# Interface mutations in a minibinder against a CheW-like domain

The starting design is a helical minibinder of 94 residues that lies across strands and loops of its target, a bacterial CheW-like domain-containing protein.

Target sequence: MKKKSDKKELKQFLIFTVAGKKFAIELDYITEIGEYMEIMIVPRAKKYILGVINLRGIIVPVISLRKRFKLSEDKITKDTGLIYIKKDDVIYGIMVDKIEGIEKISNDKIGEVPKIFKENIDIAYFKGMFELNKQKIIVLKTDSIFE

Starting binder sequence: NLEEAEKEAKNIINNPPQIYAIKEHAGGPETEEEKEIIKKVFEKAEKNERYKKILDLLKEKYVKDGEDSISFVVVAVVIEQFIKMVEKAEAEEQ

Predicted structure:
């Protein structure tokens, strides 16, 4: 009987890589994941918006996390992935360097992000962090990515 | 297949929250290159009766009186995606 662990909410996270750093988003936000597909430029788009894609009749704006976090320029490779999330009944795409996998983590194992994590990434985007296989993984405030 | 493309176009048109999300994330200055892209998209749509009908529906639903240039950008983006869906379907029937 799993009496004790059933009272702690285990949450599933999608783990992915951006600019050599590992991040996580709660799976609850994610509607699907996919390979890179060509993105149509949107005139006048904000700098962190790559453009739009047509996801089976849904026109989805796509965000670059590299641009959002003011990191180095995007490079499209065979590993490049798209994470589709739902916020306020809208589907957005997030472009990442590589989708790593899904992990189950208890909320009580998610630690605080330091006040100063890295001066080139605003910690306002971070919800917490946890360690997996001796690697630190940053949990994102999913809603804050879209401001 | 044409029926599927038209069905998808109706789905796009009847998804205001998704369309307005695109508008919300566009608002920067427009380059001359972007103006030309938009112009060519509208020119292509005006030359085809099927695309013209979809374009008119999009304008009716998403472009309000007193012109909003960002609404025209959003319409151009959507009609271009519709055209690409149809062209892909036609190429696959070859």
């Amino acid at each position: 009987m799993k009496k004790k662990s059933d009272k702690k909410e285990l949450k599933q996270f999608l783990i992915f890589t951006v600019a050599g750093k590992k991040f996580a988003i709660e799976l609850d936000y994610i509607t699907e994941i996919g390979e890179y597909m060509e993105i149509m430029i949107v005139p006048r788009a904000k700098k962190y918006i790559l453009g739009v894609i047509n996801l089976r009749g849904i026109i989805v704006p796509v965000i670059s996390l590299r641009k959002r976090f003011k990191l180095s320029e995007d490079k499209i490779t065979k590993d490049t992935g798209l994470i589709y999330i739902k916020k306020d009944d809208v589907i957005y795409g997030i472009m990442v360097d590589k989708i790593e996998g899904i992990e189950k983590i208890s909320n009580d194992k998610i630690g605080e992000v330091p006040k100063i994590f890295k001066e080139n990434i605003d910690i306002a985007y971070f919800k917490g962090m946890f360690e997996l296989n001796k690697q630190k993984i940053i949990v994102l405030k999913t809603d804050s990515i879209f401001e | 297949n044409l029926e599927e493309a038209e069905k998808e176009a109706k789905n796009i048109i009847n998804n205001p929250p998704q369309i307005y999300a695109i508008k919300e994330h566009a608002g920067g200055p427009e380059t001359e290159e972007e103006k030309e892209i938009i112009k060519k998209v509208f020119e292509k749509a005006e030359k085809n009766e099927r695309y013209k009908k979809i374009l008119d529906l999009l304008k009716e639903k998403y472009v309000k009186d007193g012109e909003d240039s960002i609404s025209f950008v959003v319409v151009a983006v959507v009609i271009e995606q519709f055209i690409k869906m149809v062209e892909k379907a036609e190429a696959e029937e070859q």

All structures are predictions, and effects on binding are computed from them rather than measured.

On binder helix 2, Gln18 hydrogen-bonds to the backbone of target Ile59 and Ile91, Ile22 rests on target Val52 and Ile59, and His25 makes a backbone hydrogen bond with target Lys46. The following loop and helix 3 meet target Pro43 and Arg44. Helix 1 covers target Gly57, and helix 5 lies against target Met40. Each binder mutant is made from, and compared with, the best design so far, called the reference.

## 1. Positions 18, 22 and 26

With glutamine 18 to methionine, isoleucine 22 to valine and alanine 26 to methionine, predicted binding deteriorates sharply. The mutant cannot be placed reliably. Methionine lacks the amide that can hydrogen-bond to the target backbone, and valine offers less surface to target Val52 and Ile59, but no mutation can be singled out.

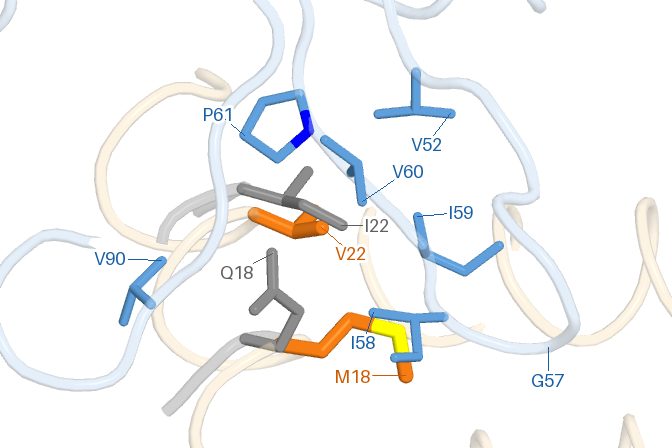
Glutamine 18 to methionine and isoleucine 22 to valine near target Val52, Ile58 and Ile59, with old side chains gray, new ones orange and target residues blue. In every panel, a dashed line is a polar contact in that particular model; the description keeps to bonds found in a majority of the models.

## 2. Position 81

Following glutamine 81 to tyrosine, the complex is predicted to be much less stable. Binder Gln81 sits against target Met40 and Ile59, whereas the mutant has no dependable binding geometry. A rigid aromatic ring may fit this space poorly.

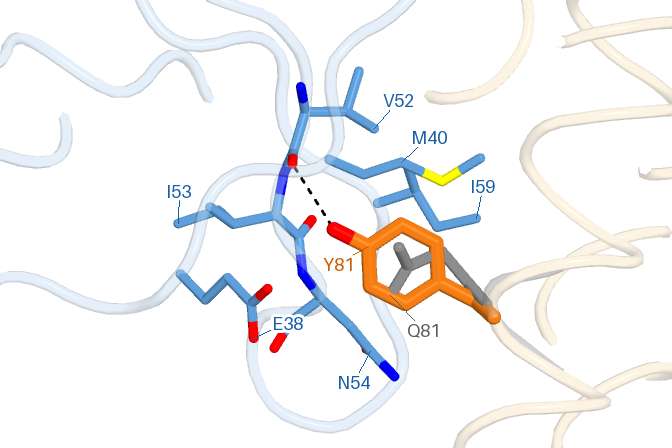
Glutamine 81 to tyrosine near target Met40, Val52 and Ile59.

## 3. Positions 26 and 34

For the binder carrying alanine 26 to histidine and glutamate 34 to glutamine, modelled association is strongly disfavored. Binder Ala26 grazes the target loop from Val42 to Ala45, and binder Glu34 engages target Pro43 and the Arg44 backbone. The new contacts are uncertain, although histidine could crowd this loop.

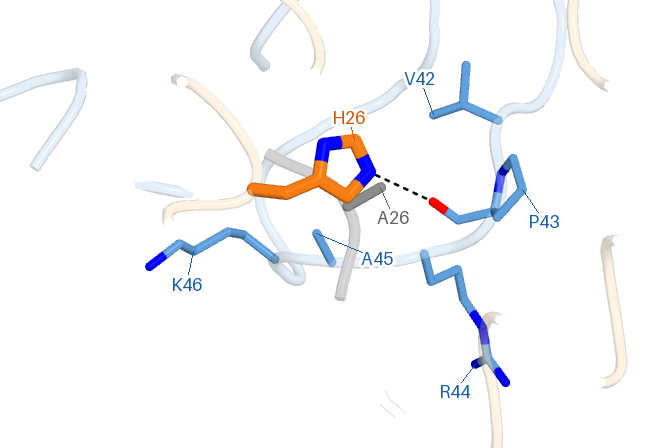
Alanine 26 to histidine beside target Val42 through Lys46.

## 4. Position 17

In the proline 17 to lysine mutant, the predicted interaction is essentially preserved. Proline only brushes target Val90, while lysine forms a salt bridge with target Asp89. Binder Glu24 also gains a backbone hydrogen bond to target Lys46. These additions bring no clear benefit, perhaps because water competes for the polar groups, and the starting design remains the reference.

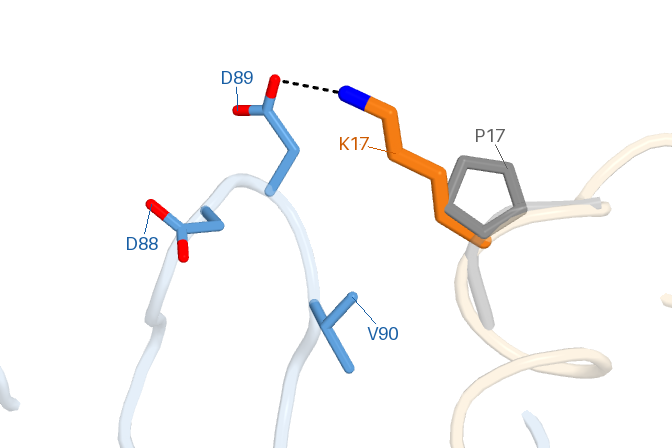
Proline 17 to lysine near target Asp88, Asp89 and Val90.

## 5. Positions 22 and 28

With isoleucine 22 to histidine and glycine 28 to asparagine, computed binding deteriorates greatly. No trustworthy arrangement emerges. Polar histidine probably suits target Val52 and Ile59 less well than isoleucine, though replacing the flexible glycine beside target Arg44 may also contribute.

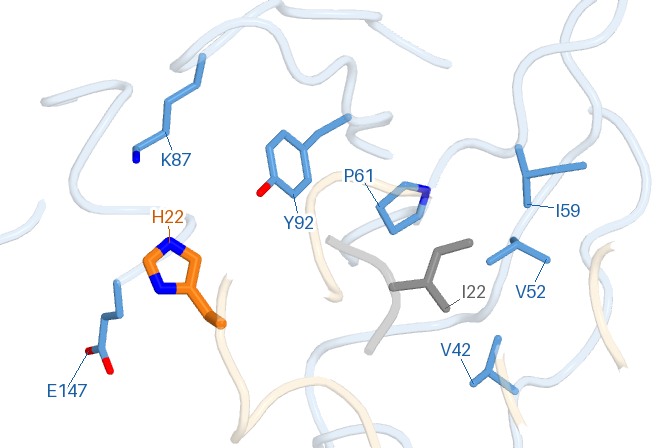
Isoleucine 22 to histidine, superimposed on the reference pose, near target Val52, Ile59 and Pro61.

## 6. Positions 26 and 77

Following alanine 26 to isoleucine and valine 77 to isoleucine, the modelled complex is more stable. Binder Ile26 presses against target Val42 and Arg44, which alanine scarcely reaches, and binder residue 77 shifts its contact from target Met40 to Val42. The larger aliphatic groups plausibly cover this loop better, although their contributions cannot be separated. Both mutations enter the reference.

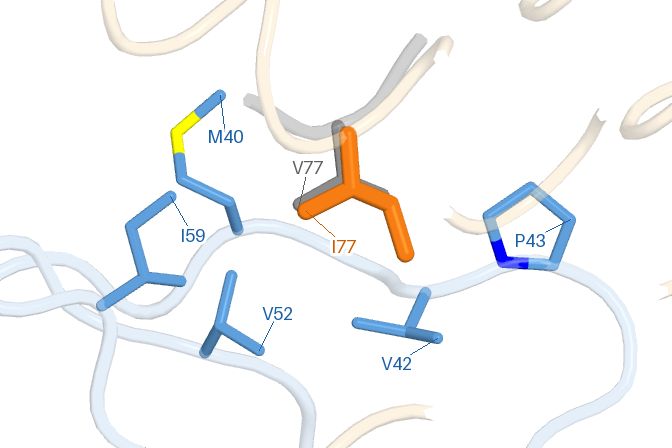
Valine 77 to isoleucine near target Met40, Val42 and Pro43.

## 7. Positions 18, 28 and 81

For the binder carrying glutamine 18 to lysine, glycine 28 to glutamate and glutamine 81 to lysine, predicted association is heavily disfavored. In the reference, both glutamines adjoin hydrophobic target residues, and the binder Gly28 backbone hydrogen-bonds to target Arg44. The mutant's placement is unresolved, but burying charge near target Ile59 is a plausible cost.

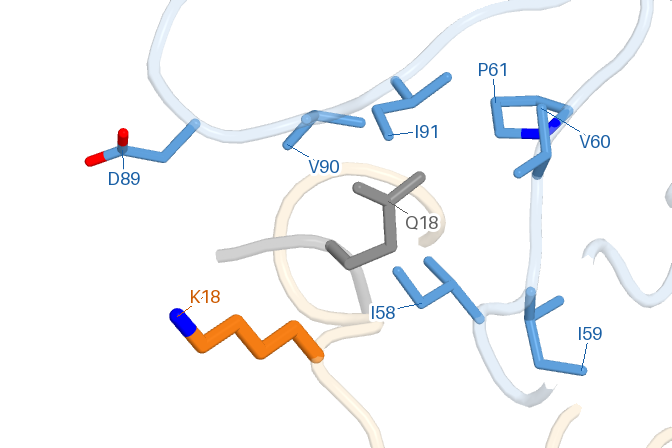
Glutamine 18 to lysine near target Ile58, Ile59 and Ile91.

## 8. Positions 12 and 69

In the mutant combining isoleucine 12 to alanine and serine 69 to alanine, the computed interaction is weakened. Binder Ile12 covers target Gly57 and Ile59, and binder Ser69 hydrogen-bonds to target Arg44. The smaller side chains presumably sacrifice packing and a polar contact, though the mutant complex is too uncertain to confirm either loss.

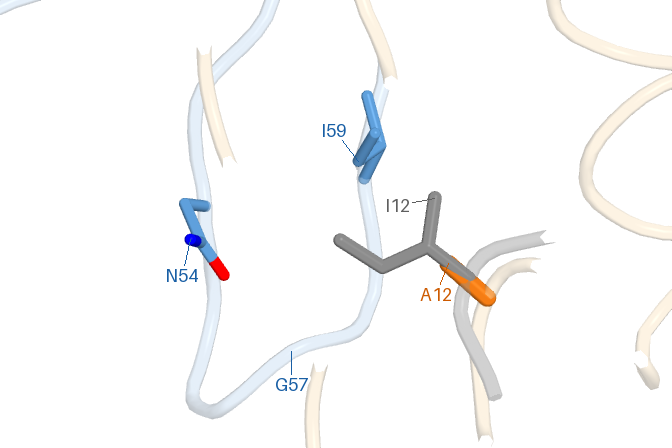
Isoleucine 12 to alanine near target Asn54, Gly57 and Ile59.

## 9. Position 84

With lysine 84 to phenylalanine, predicted binding deteriorates severely. Binder Lys84, on helix 5, makes only glancing contact with target Met40, and the mutant finds no convincing position on the target. The contacts do not explain so large an effect.

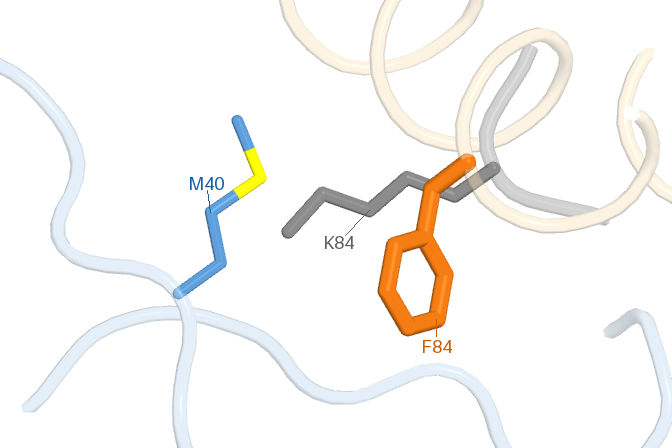
Lysine 84 to phenylalanine beside target Met40.

## 10. Position 81

Following glutamine 81 to methionine, the complex is predicted to be far more stable. Methionine keeps the contacts with target Met40 and Ile59 and adds target Val52, Ile53 and Asn54. Its flexible, nonpolar chain appears to follow this surface better than an amide or a tyrosine ring.

Binder helix 1 also gains contacts: Glu8 hydrogen-bonds to target Asn54, Asn11 meets target Gly57, and Ile12 reaches target Ile58. Binder Val78 loses contact with target Ile59. This mutant becomes the reference.

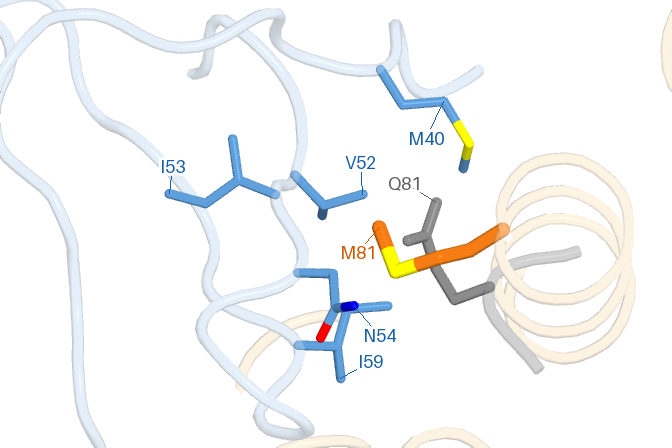
Glutamine 81 to methionine near target Met40, Val52, Ile53, Asn54 and Ile59.

## 11. Position 73

For the binder carrying valine 73 to lysine, modelled association is disfavored. Valine skims target Pro43 and Arg44, while lysine hydrogen-bonds to the latter's backbone. However, binder Gly28 loses its bond to that arginine, binder Ile26 trades it for target Val42, and binder Ile22 leaves target Val52. The new bond seems to cost more than it supplies.

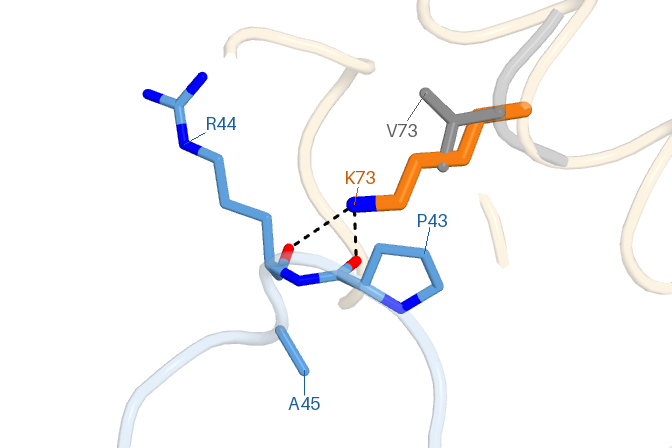
Valine 73 to lysine near target Pro43, Arg44 and Ala45.

## 12. Positions 22, 28 and 81

In the mutant combining isoleucine 22 to methionine, glycine 28 to aspartate and methionine 81 to leucine, the predicted interaction is greatly weakened. Binder residue 22 keeps its partners, but branched Leu81 reaches only target Met40 and Ile59. Binder Asp28 makes no lasting contact, and hydrogen bonds from binder positions 28 and 34 to target Arg44 disappear. Either set of losses could account for the decline.

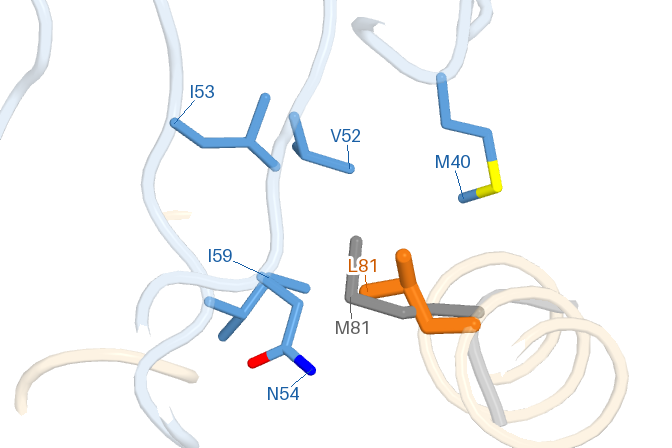
Methionine 81 to leucine near target Met40, Val52, Asn54 and Ile59.

## 13. Positions 1, 17 and 28

With asparagine 1 to glycine, proline 17 to lysine and glycine 28 to alanine, computed binding improves. Binder residue 1 has no persistent target contact in either form, Lys17 pairs with target Asp89, and Ala28 retains the backbone bond to target Arg44. Binder Ile26 and Glu34 lose some contacts with the target loop. Because the lysine alone makes little difference in mutant 4, the source of the gain is unclear. All three mutations enter the reference.

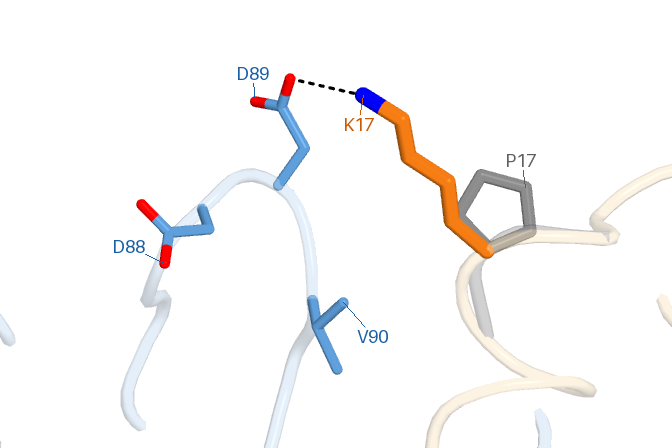
Proline 17 to lysine beside target Asp88, Asp89 and Val90.

## 14. Positions 25, 77 and 81

Following histidine 25 to leucine, isoleucine 77 to serine and methionine 81 to lysine, the modelled complex is much less stable. Binder His25 contacts target Lys46 and Ile49, while binder Ile77 and Met81 together cover target Met40, Val42 and Ile59. The mutant docks in no reliable way, possibly because serine and lysine make a hydrophobic face polar.

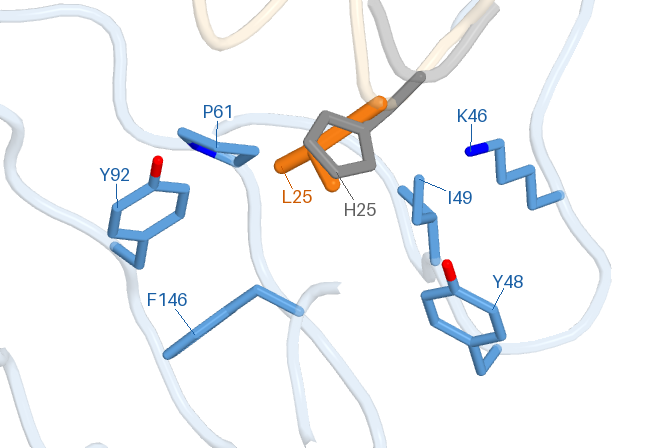
Histidine 25 to leucine near target Lys46, Ile49 and Tyr92.

## 15. Positions 12 and 22

For the binder carrying isoleucine 12 to leucine and isoleucine 22 to leucine, predicted association is disfavored. Binder Leu12 gains a backbone hydrogen bond with target Gly57 but loses target Ile58 and Ile59. Binder Leu22 exchanges target Pro61 for Ile59, and binder Glu8 loses its bond to target Asn54. Since hydrophobicity hardly changes, side-chain shape probably matters at one or both positions.

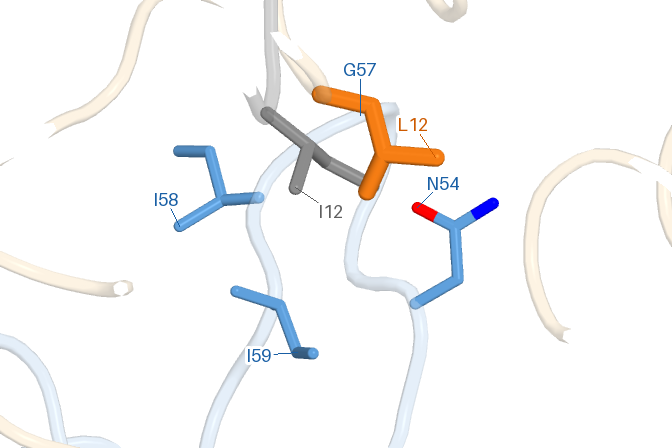
Isoleucine 12 to leucine near target Gly57, Ile58 and Ile59.

## 16. Position 84

In the lysine 84 to asparagine mutant, the computed interaction is roughly preserved. Lysine lies against target Met40 in the reference, and the shorter asparagine hardly reaches it, suggesting that this contact contributes little. The mutation is not carried forward.

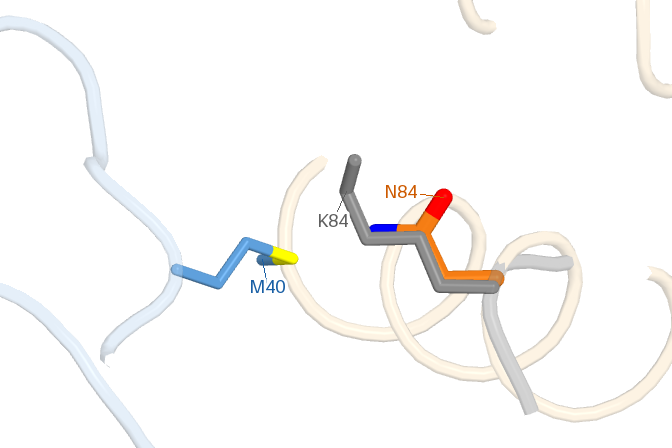
Lysine 84 to asparagine beside target Met40.

## 17. Positions 18 and 25

With glutamine 18 to methionine and histidine 25 to leucine, predicted binding deteriorates steeply, and no well-defined complex results. Methionine cannot reproduce glutamine's bonds to the backbone of target Ile59 and Ile91, and leucine may fit differently against target Lys46 and Ile49. Neither mutation is tested alone.

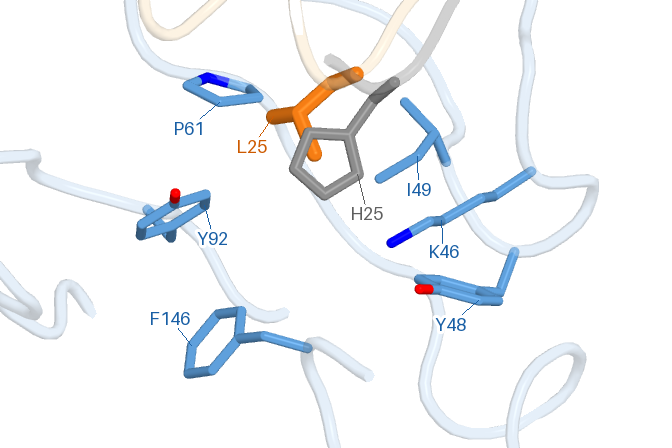
Histidine 25 to leucine beside target Lys46, Ile49 and Phe146.

## The final design and the target's preferences

The best design is mutant 13, predicted to bind far better than the start. It carries Gly1, Lys17, Ile26, Ala28, Ile77 and Met81.

Final binder sequence: GLEEAEKEAKNIINNPKQIYAIKEHIGAPETEEEKEIIKKVFEKAEKNERYKKILDLLKEKYVKDGEDSISFVVVAIVIEMFIKMVEKAEAEEQ

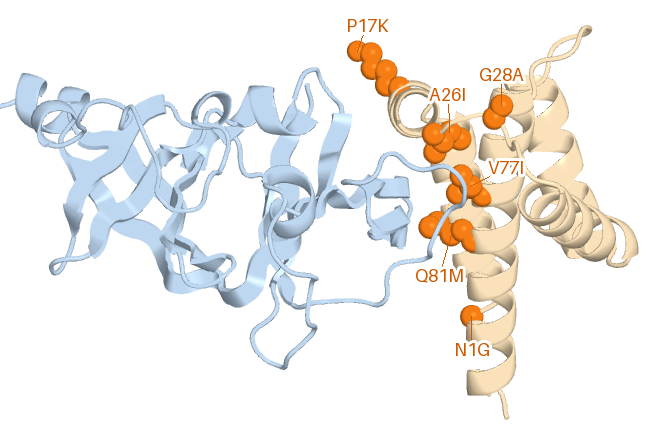
The final complex, with the target pale blue, the binder pale orange and side chains that differ from the start as orange spheres.

The predictions favor closely fitted nonpolar side chains over target Met40, Val42, Val52 and Ile59. Methionine at binder position 81 has the clearest support. Isoleucines at binder positions 26 and 77 help as a pair, and those at 12 and 22 are preferred to a pair of leucines.

Around this patch, the favored designs keep binder Gln18 bonded to the target backbone and binder His25 against target Lys46 and Ile49. Small residues at binder positions 27 and 28 offer their backbone to target Arg44, which forms salt bridges with binder Glu30 and Glu34 in the final model. Binder Lys17 is compatible with target Asp89, without a clear benefit of its own.

The predictions disfavor tyrosine at binder position 81, phenylalanine at 84 and lysine at 73. Combined mutations also argue, less directly, against replacing binder Gln18 or His25, placing larger polar residues at 28, or introducing charge into the hydrophobic patch.